The surface this binder covers has two characters. One part is a greasy helical stretch near the start of the target's chain, lined with leucine, isoleucine, valine and methionine. Beside it lies a more polar rim, where arginine and lysine sit among serines, threonines, a tyrosine and a tryptophan. The target is the mannosyl-glycoprotein endo-beta-N-acetylglucosamidase-like domain-containing protein from Akkermansiaceae, and the sequence shown may be one domain of it. The structures and binding effects described here are all computed, and however plausible, they are predictions, not measurements.

Target: MRVTMTILTGLMMVLTAHSEIVTALRPAIREAAAKNGVDPVLMEAIIRYESANATSSAARRKNNLAGIMGSRGQRRYESKEACVEDLAQLLAKYRAKGRVTLVQISRAYCSSHQKWVSRVSSTMASIRNGKWGEYK

Starting binder, 84 residues: DDLLDEFDKYDLDDYDLDGLDADDFLKKLMEKAAKRAEIFQKASPKQKEKMRKKVADALKKWEKKDPFVATIYEMLEEILKPEP

In silico complex, binder last:
Amino acid sequence: MRVTMTILTGLMMVLTAHSEIVTALRPAIREAAAKNGVDPVLMEAIIRYESANATSSAARRKNNLAGIMGSRGQRRYESKEACVEDLAQLLAKYRAKGRVTLVQISRAYCSSHQKWVSRVSSTMASIRNGKWGEYK
Amino acid sequence: DDLLDEFDKYDLDDYDLDGLDADDFLKKLMEKAAKRAEIFQKASPKQKEKMRKKVADALKKWEKKDPFVATIYEMLEEILKPEP
Repeated sequence: MRVTMTILTGLMMVLTAHSEIVTALRPAIREAAAKNGVDPVLMEAIIRYESANATSSAARRKNNLAGIMGSRGQRRYESKEACVEDLAQLLAKYRAKGRVTLVQISRAYCSSHQKWVSRVSSTMASIRNGKWGEYK
Repeated sequence: DDLLDEFDKYDLDDYDLDGLDADDFLKKLMEKAAKRAEIFQKASPKQKEKMRKKVADALKKWEKKDPFVATIYEMLEEILKPEP
């Protein structure tokens, strides 16, 4: 029991620390969103879902928080902020093509669009409700 | 035998958990992984080896399919490794 509780505590600490990495990116998310005319809450929700709150292998090894594909799998970024900027630009390109609702975006973004819409929608609601602090 | 069946009850990729935000979904998968870790601690060395293989095979399957599932399998694989 004590060994199991220690391991579980360590996992929860890692997950909490990685969720805080996303929260710490909010200034970059807000700036990129404002520059490109996109919703920063949408951006954060996509980042949290696509990177599993920054715990995914792509987030850790490629700074890819958004599941953005390049010619050789998930694109590698020099920083997490560079990925945030690319996501804002991608969403702006979608908007220019008339893809503005979660359903419309999901069809360009993910083959399993119903699960994507559900998870991103729920995450946006939690951000707006202040789960990870007020979005400023 | 019975422990292997109990271990299989907490399959991380059997997740019909719509309506959860990313954090709650991750926590639910982690709860299943923690249950597998608890069962693993009771297992014989032979059963432990089978459990490690199940997790490694699942990680291989999911690492390019679903970031949540793959991430939790990665964490579980690390928990199941022998201590140095």

In the starting model, the binder's helix 2 and helix 4 do most of the work. Binder M30, M75 and I79 cover target leucines, L11 above all. At the polar rim, binder D21, D23 and D24 pair with target K131, while F25 lies on target R119 and F68 on target Y49 and A52.

The first candidate carries L17->F + D18->E + D21->W, all in the loop before helix 2. Affinity after these edits is predicted to stand above that of the starting design, so all three are carried forward. D21 held target K131 by a salt bridge and also bonded to S126. W21 gives up that charge pair but spreads over target R48, N53, T123, K131 and W132, while F17 settles on R119 and E18 makes little contact. A broad aromatic surface probably suits this patch, though the three edits aren't separated.

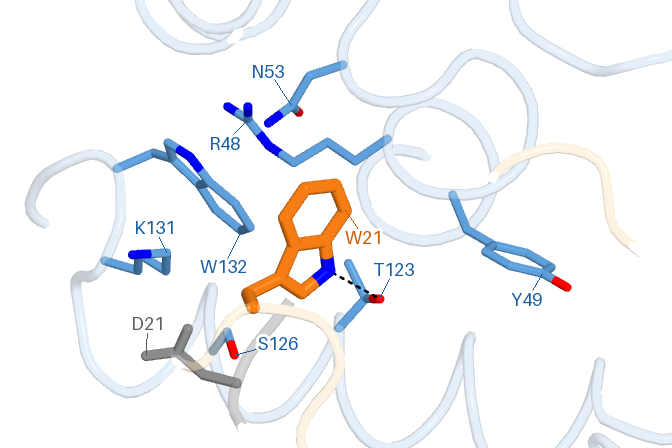
Close-up of D21->W, with the old side chain gray, the new one orange and the target's residues blue, including R48, N53, K131 and W132. In every panel, a dashed line is a polar contact in that particular model; the text goes by what most predictions agree on, which may be fewer bonds.

Next come A33->V + K35->N in helix 2 and D66->W in the loop before helix 4. With these in place, the binder is predicted to underperform the current lead by a wide margin, and they are dropped. D66 had bonded to target Y49 and formed a salt bridge with R119; K35 lay on T4. The model no longer places this variant reliably, so its new contacts can't be read. Tryptophan can't replace the acid's charge beside R119, which may be part of the loss.

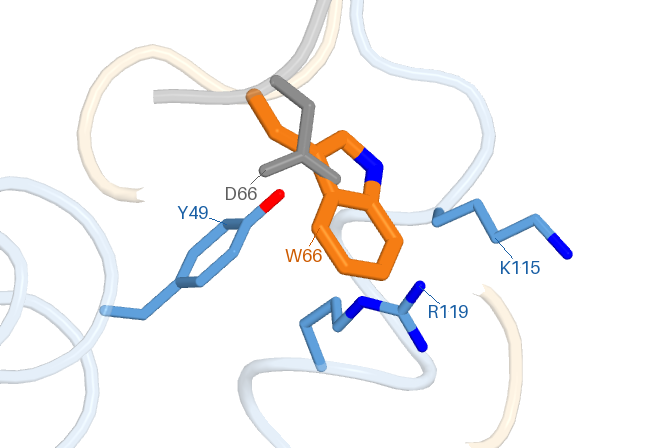
Close-up of D66->W beside target Y49, K115 and R119.

The following candidate has one edit, W21->D. Note: it is expected to weaken the complex with the target severely, so W21 stays. The aspartate regains its salt bridge with target K131 and its bond to S126, but contact with R48, N53 and W132 goes. With these neighbors, the lost aromatic surface may cost more than the charge pair returns.

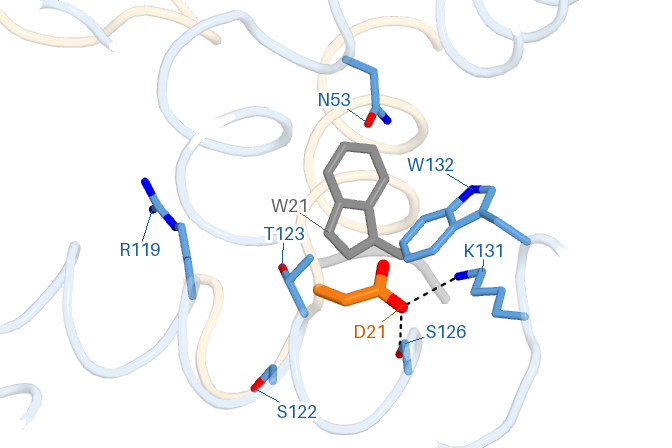
Close-up of W21->D near target S122, T123, S126, K131 and W132.

Another candidate combines E18->K + D23->L + M30->L. What this set does to binding is, by prediction, weaken it greatly, and the current lead stands. D23 had a salt bridge with target K131, and M30 sat among L8, L11, M12 and L15. The variant has no dependable modelled position. Leucine at 23 can't pair with a lysine, a likely contributor, but the edits at 18 and 30 can't be cleared or blamed.

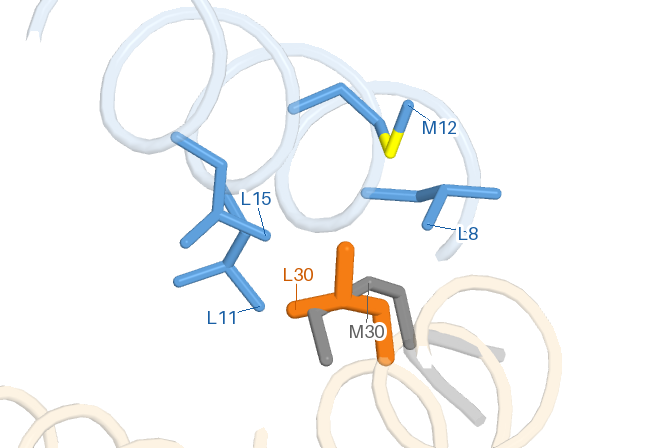
Close-up of M30->L among target L8, L11, M12 and L15.

Then come E18->R + L26->A + A37->Y. Affinity after these edits is predicted to stand far below that of the current lead, which is kept. E18 and L26 had only light contact with the target, while A37 rested on target I7. Tyrosine is much larger than alanine and may crowd that spot, but the binder's placement is too uncertain to confirm it.

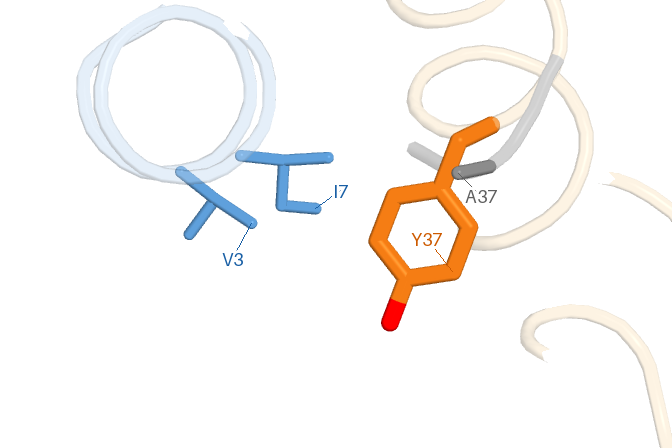
Close-up of A37->Y near target V3 and I7.

The next set is K27->A + E63->N + E74->L. With it in place, the binder is predicted to underperform the current lead heavily, and none of it is kept. E74, in helix 4, had bonded through its side chain to the backbone of target S57. Leucine can't form that bond, which may matter. K27 only grazed L8 and M12, E63 touched nothing steadily, and the variant's own pose is unresolved.

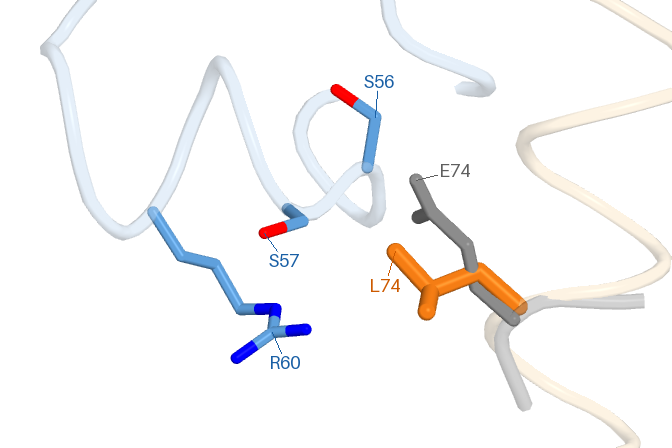
Close-up of E74->L near target S56, S57 and R60.

The next candidate brings W21->D back, now with D23->E and F68->P. Note: W21->D + D23->E + F68->P is expected to strengthen the complex with the target, and all three join the lead. D21 again pairs with K131 and bonds to S126. E23 keeps its own salt bridge with K131 and adds bonds to target N53 and W132, while P68 still rests on Y49 but leaves A52. W21->D was predicted to do badly alone, so its effect seems to depend on its surroundings. The longer acid at 23 may help by reaching more partners, but P68 wasn't tested apart.

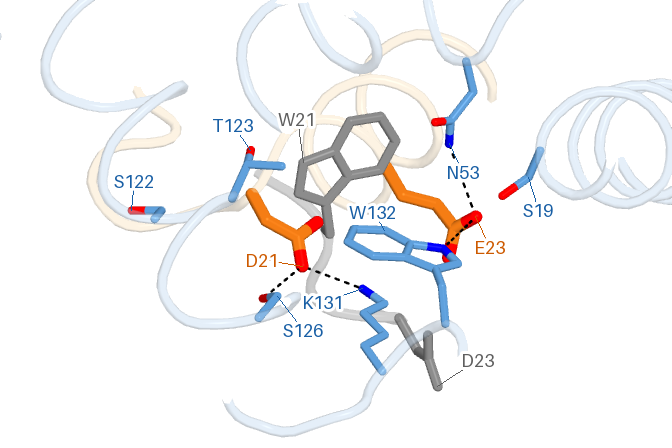
Close-up of W21->D and D23->E near target N53, S126, K131 and W132.

F25->Q, in helix 2, is tried by itself. What it does to binding is, by prediction, strengthen it, and Q25 is carried forward. The phenylalanine lay against target Y49 and R119. Glutamine gives up Y49 but stays on R119 and hydrogen-bonds to it. A polar side chain can satisfy an arginine in a way a phenyl ring can't, the likeliest reason for the gain.

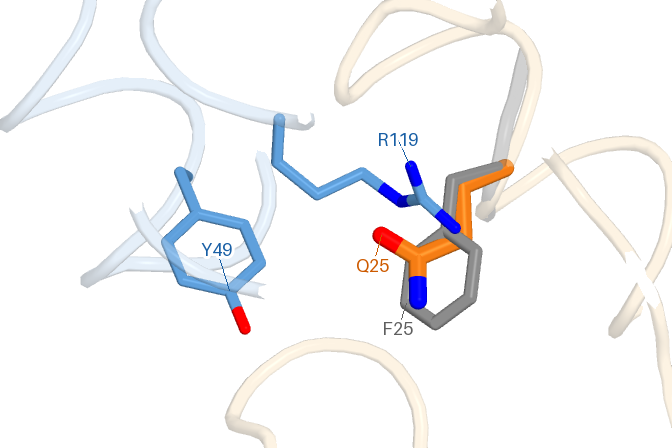
Close-up of F25->Q beside target Y49 and R119.

A further candidate joins A22->K + A34->Y + E74->K. Affinity after these edits is predicted to stand far below that of the current lead, so they are set aside. A22 nestled against target R48 and Y49, and A34 against I7 and L8; E74 only brushed S57. The model can't settle where this binder sits. Lysine at 22 would bring positive charge toward R48, a plausible source of repulsion, though the other two edits could be as costly.

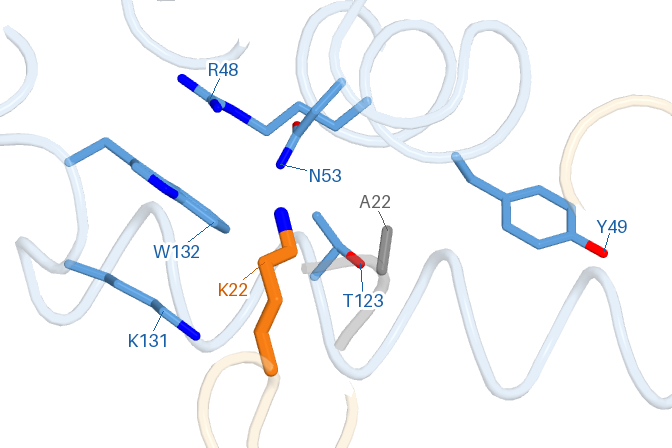
Close-up of A22->K near target R48, Y49 and T123.

F17->L is a single edit in the loop. With it in place, the binder is predicted to match the current lead, which is left unchanged. F17 made a backbone hydrogen bond to target R119, while L17 only brushes that residue. Bonds from binder E23 to S19 and N53, and from D66 to Y49, also vanish from the model. These contacts don't explain why the prediction holds level.

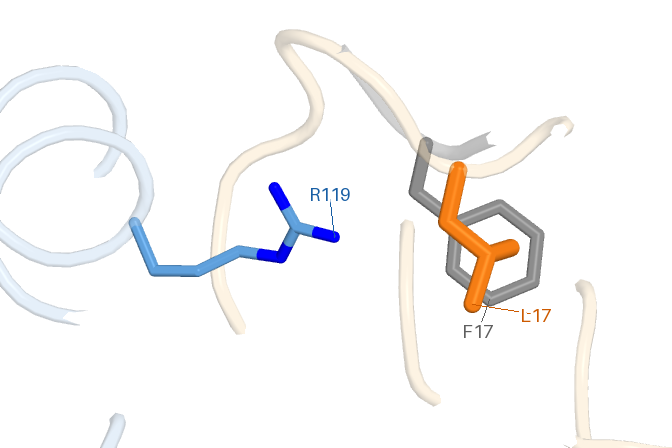
Close-up of F17->L beside target R119.

Q41->E, toward the far end of helix 2, is also tested alone. Note: it is expected to leave the complex with the target essentially unchanged, and Q41 stays. The glutamine only skimmed target V3 and I7; the glutamate rests on V3. The two side chains are close in size, and with so little contact at stake, the new charge probably has little to act on.

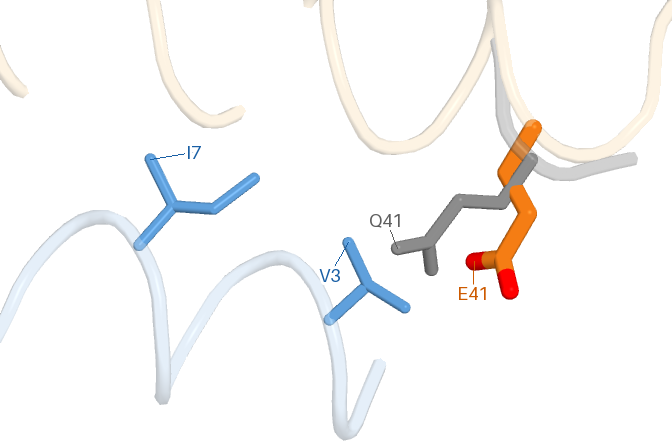
Close-up of Q41->E near target V3 and I7.

The next set is L20->F + E23->M + L26->D. What it does to binding is, by prediction, weaken it drastically, and the lead is retained. E23 had paired with K131 and bonded to S19, N53 and W132, while L26 covered L15, A52 and N53. No trustworthy arrangement emerges for the variant. Methionine removes a useful charge and aspartate puts one against a greasy leucine, so either could plausibly hurt.

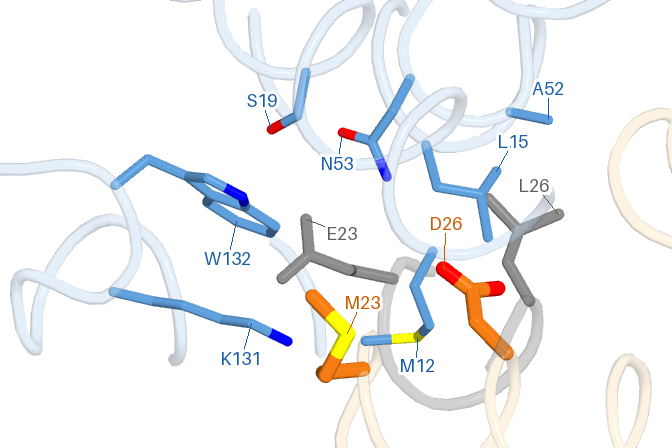
Close-up of E23->M and L26->D near target L15, N53, K131 and W132.

D21->S + M30->F + K35->D follow. Affinity after them is predicted to stand far below that of the current lead, and all three are dropped. S21 keeps a hydrogen bond to K131 and contact with T123, but loses the salt bridge and the bond to S126. F30 adds M12 to its contacts, and D35 grazes T4 much as the lysine did. The missing charge at 21 is a reasonable suspect, not an isolated cause.

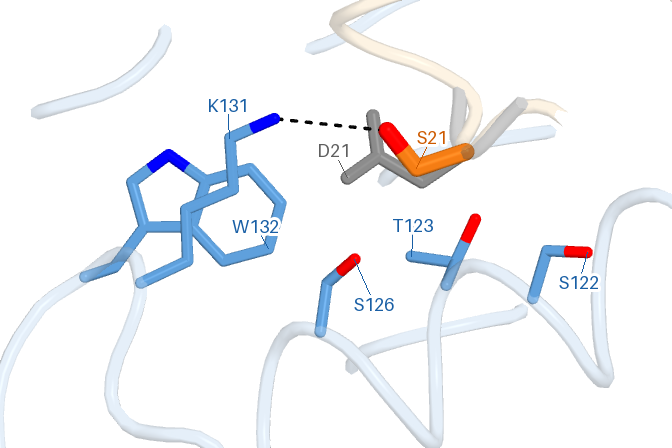
Close-up of D21->S near target T123, S126 and K131.

L26->V is tried alone. With it in place, the binder is predicted to perform about level with the current lead, and L26 remains. Valine keeps the contact with target L15 and A52 but no longer reaches N53. It is smaller yet still greasy, which probably suffices here.

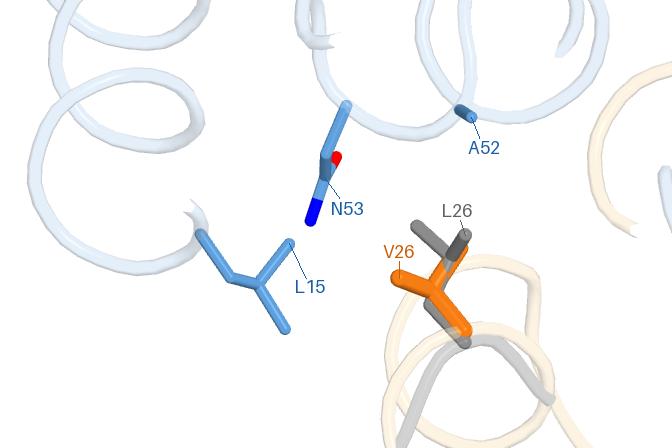
Close-up of L26->V near target L15, A52 and N53.

M30->F + Q41->W + M75->L are tested together. Note: this set is expected to weaken the complex with the target, so the lead keeps its own residues. F30 adds contact with M12 and W41 rests on V3, but L75 loses T55 and holds only L11. The listed contacts include gains as well as losses, and they don't show which edit drives the result.

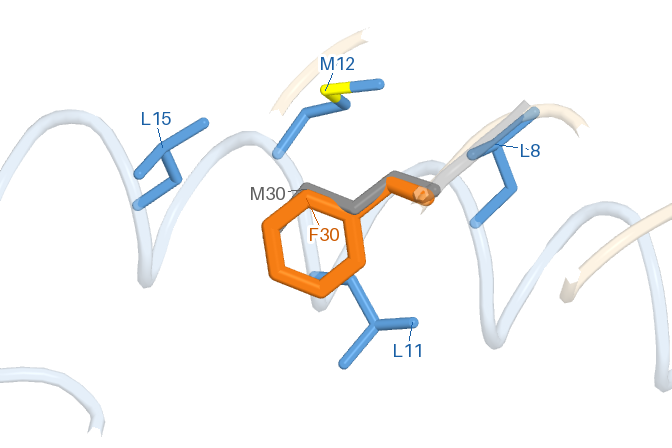
Close-up of M30->F among target L8, L11, M12 and L15.

D24->A changes one acid in helix 2. What it does to binding is, by prediction, weaken it, and D24 is kept. The aspartate formed a salt bridge with target K131; alanine merely grazes that lysine. E23 leans onto K131 but loses its bonds to S19 and N53. The lost charge is the simplest explanation, and here no other edit clouds it.

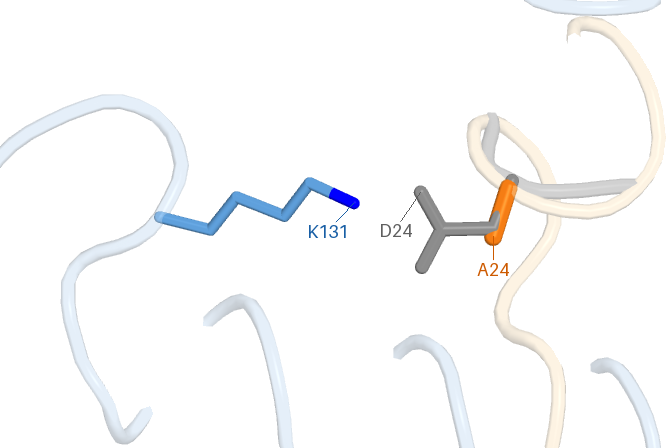
Close-up of D24->A beside target K131.

F17->Y + D24->L + K27->G come next. Affinity after these edits is predicted to stand below that of the current lead, and they go no further. Y17 keeps the backbone bond to R119 and gains contact with K115. L24, however, has no charge for K131, and G27 loses the hold K27 had on M12 and L15. The loss at 24 echoes D24->A, though glycine may share the blame.

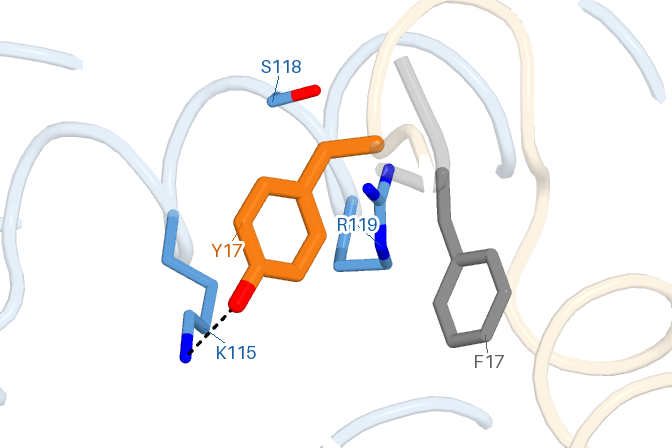
Close-up of F17->Y near target K115, S118 and R119.

Another candidate carries E23->F + Q25->H + A37->Q, all in helix 2. With them in place, the binder is predicted to underperform the current lead by a large margin, and they are rejected. The binder shifts, and none of the three new residues keeps a steady contact. E23's bonds and Q25's hold on R119 both disappear. Phenylalanine can't form a salt bridge with K131, which may contribute.

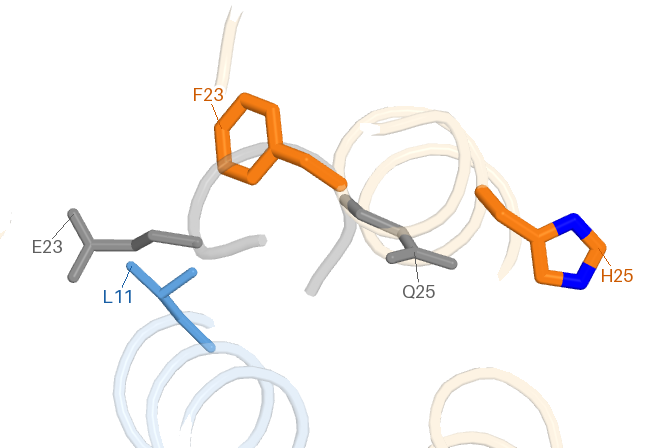
Close-up of E23->F and Q25->H, with target L11 drawn.

E23->D + R36->Q + A58->G are then combined. Note: they are expected to leave the complex with the target about as it was, so the lead doesn't change. D23 keeps the salt bridge with K131 and the bond to N53, but gives up its bonds to S19 and W132. Positions 36 and 58 touch nothing steadily before or after. Retaining the negative charge at 23 probably matters more than the side chain's exact length.

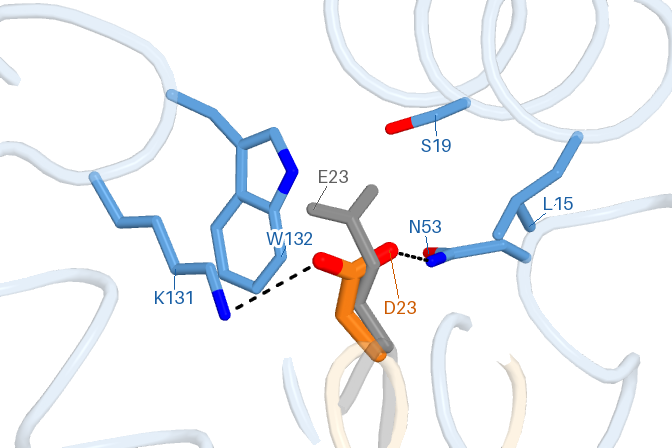
Close-up of E23->D near target S19, N53, K131 and W132.

The best design overall is therefore the lead set by F25->Q. It differs from the start by L17->F, D18->E, D23->E, F25->Q and F68->P, and is predicted to bind far more strongly than the starting design.

Final binder: DDLLDEFDKYDLDDYDFEGLDAEDQLKKLMEKAAKRAEIFQKASPKQKEKMRKKVADALKKWEKKDPPVATIYEMLEEILKPEP

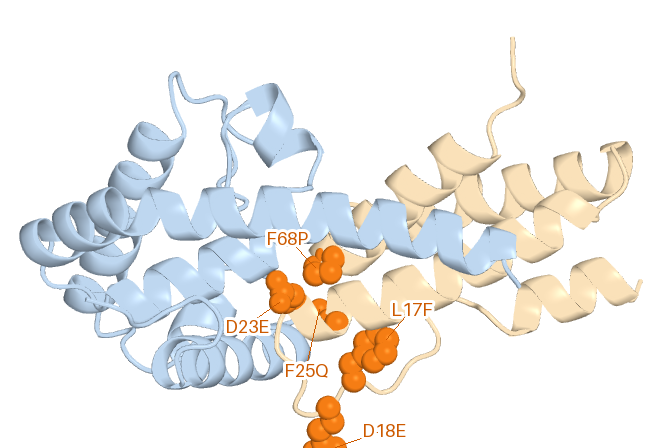
The whole final complex, with the target pale blue, the binder pale orange and the side chains that differ from the start shown as orange spheres.

What does this target want from a binder? Around target K131, the predictions favor negative charge. The clearest case is position 24, where removing the acid alone is costly. Position 23 tolerates aspartate or glutamate, while its uncharged replacements appear only in losing sets. Position 21 depends on context: tryptophan served an earlier lead, and aspartate serves the final one alongside E23 and P68. At position 25, facing target R119, a polar glutamine is favored over phenylalanine, and that edit was tested alone.

Along the greasy helix, the final design relies on L26, M30, A34 and M75. Position 26 needs a greasy side chain but not a particular one, since valine does as well as leucine. Methionine at 30 is the safe choice, as leucine and phenylalanine appear only in losing sets, though never alone. Small alanines at 22, 34 and 37 are also best left in place, with the same caveat. Positions 17 and 41 are more forgiving: leucine at 17 and glutamate at 41 are each predicted to change little.

Above all, avoid stripping the acids that face K131. Be wary too of putting charge against the leucines, or bulk where a small alanine already fits; those warnings come from combined edits and deserve testing one at a time.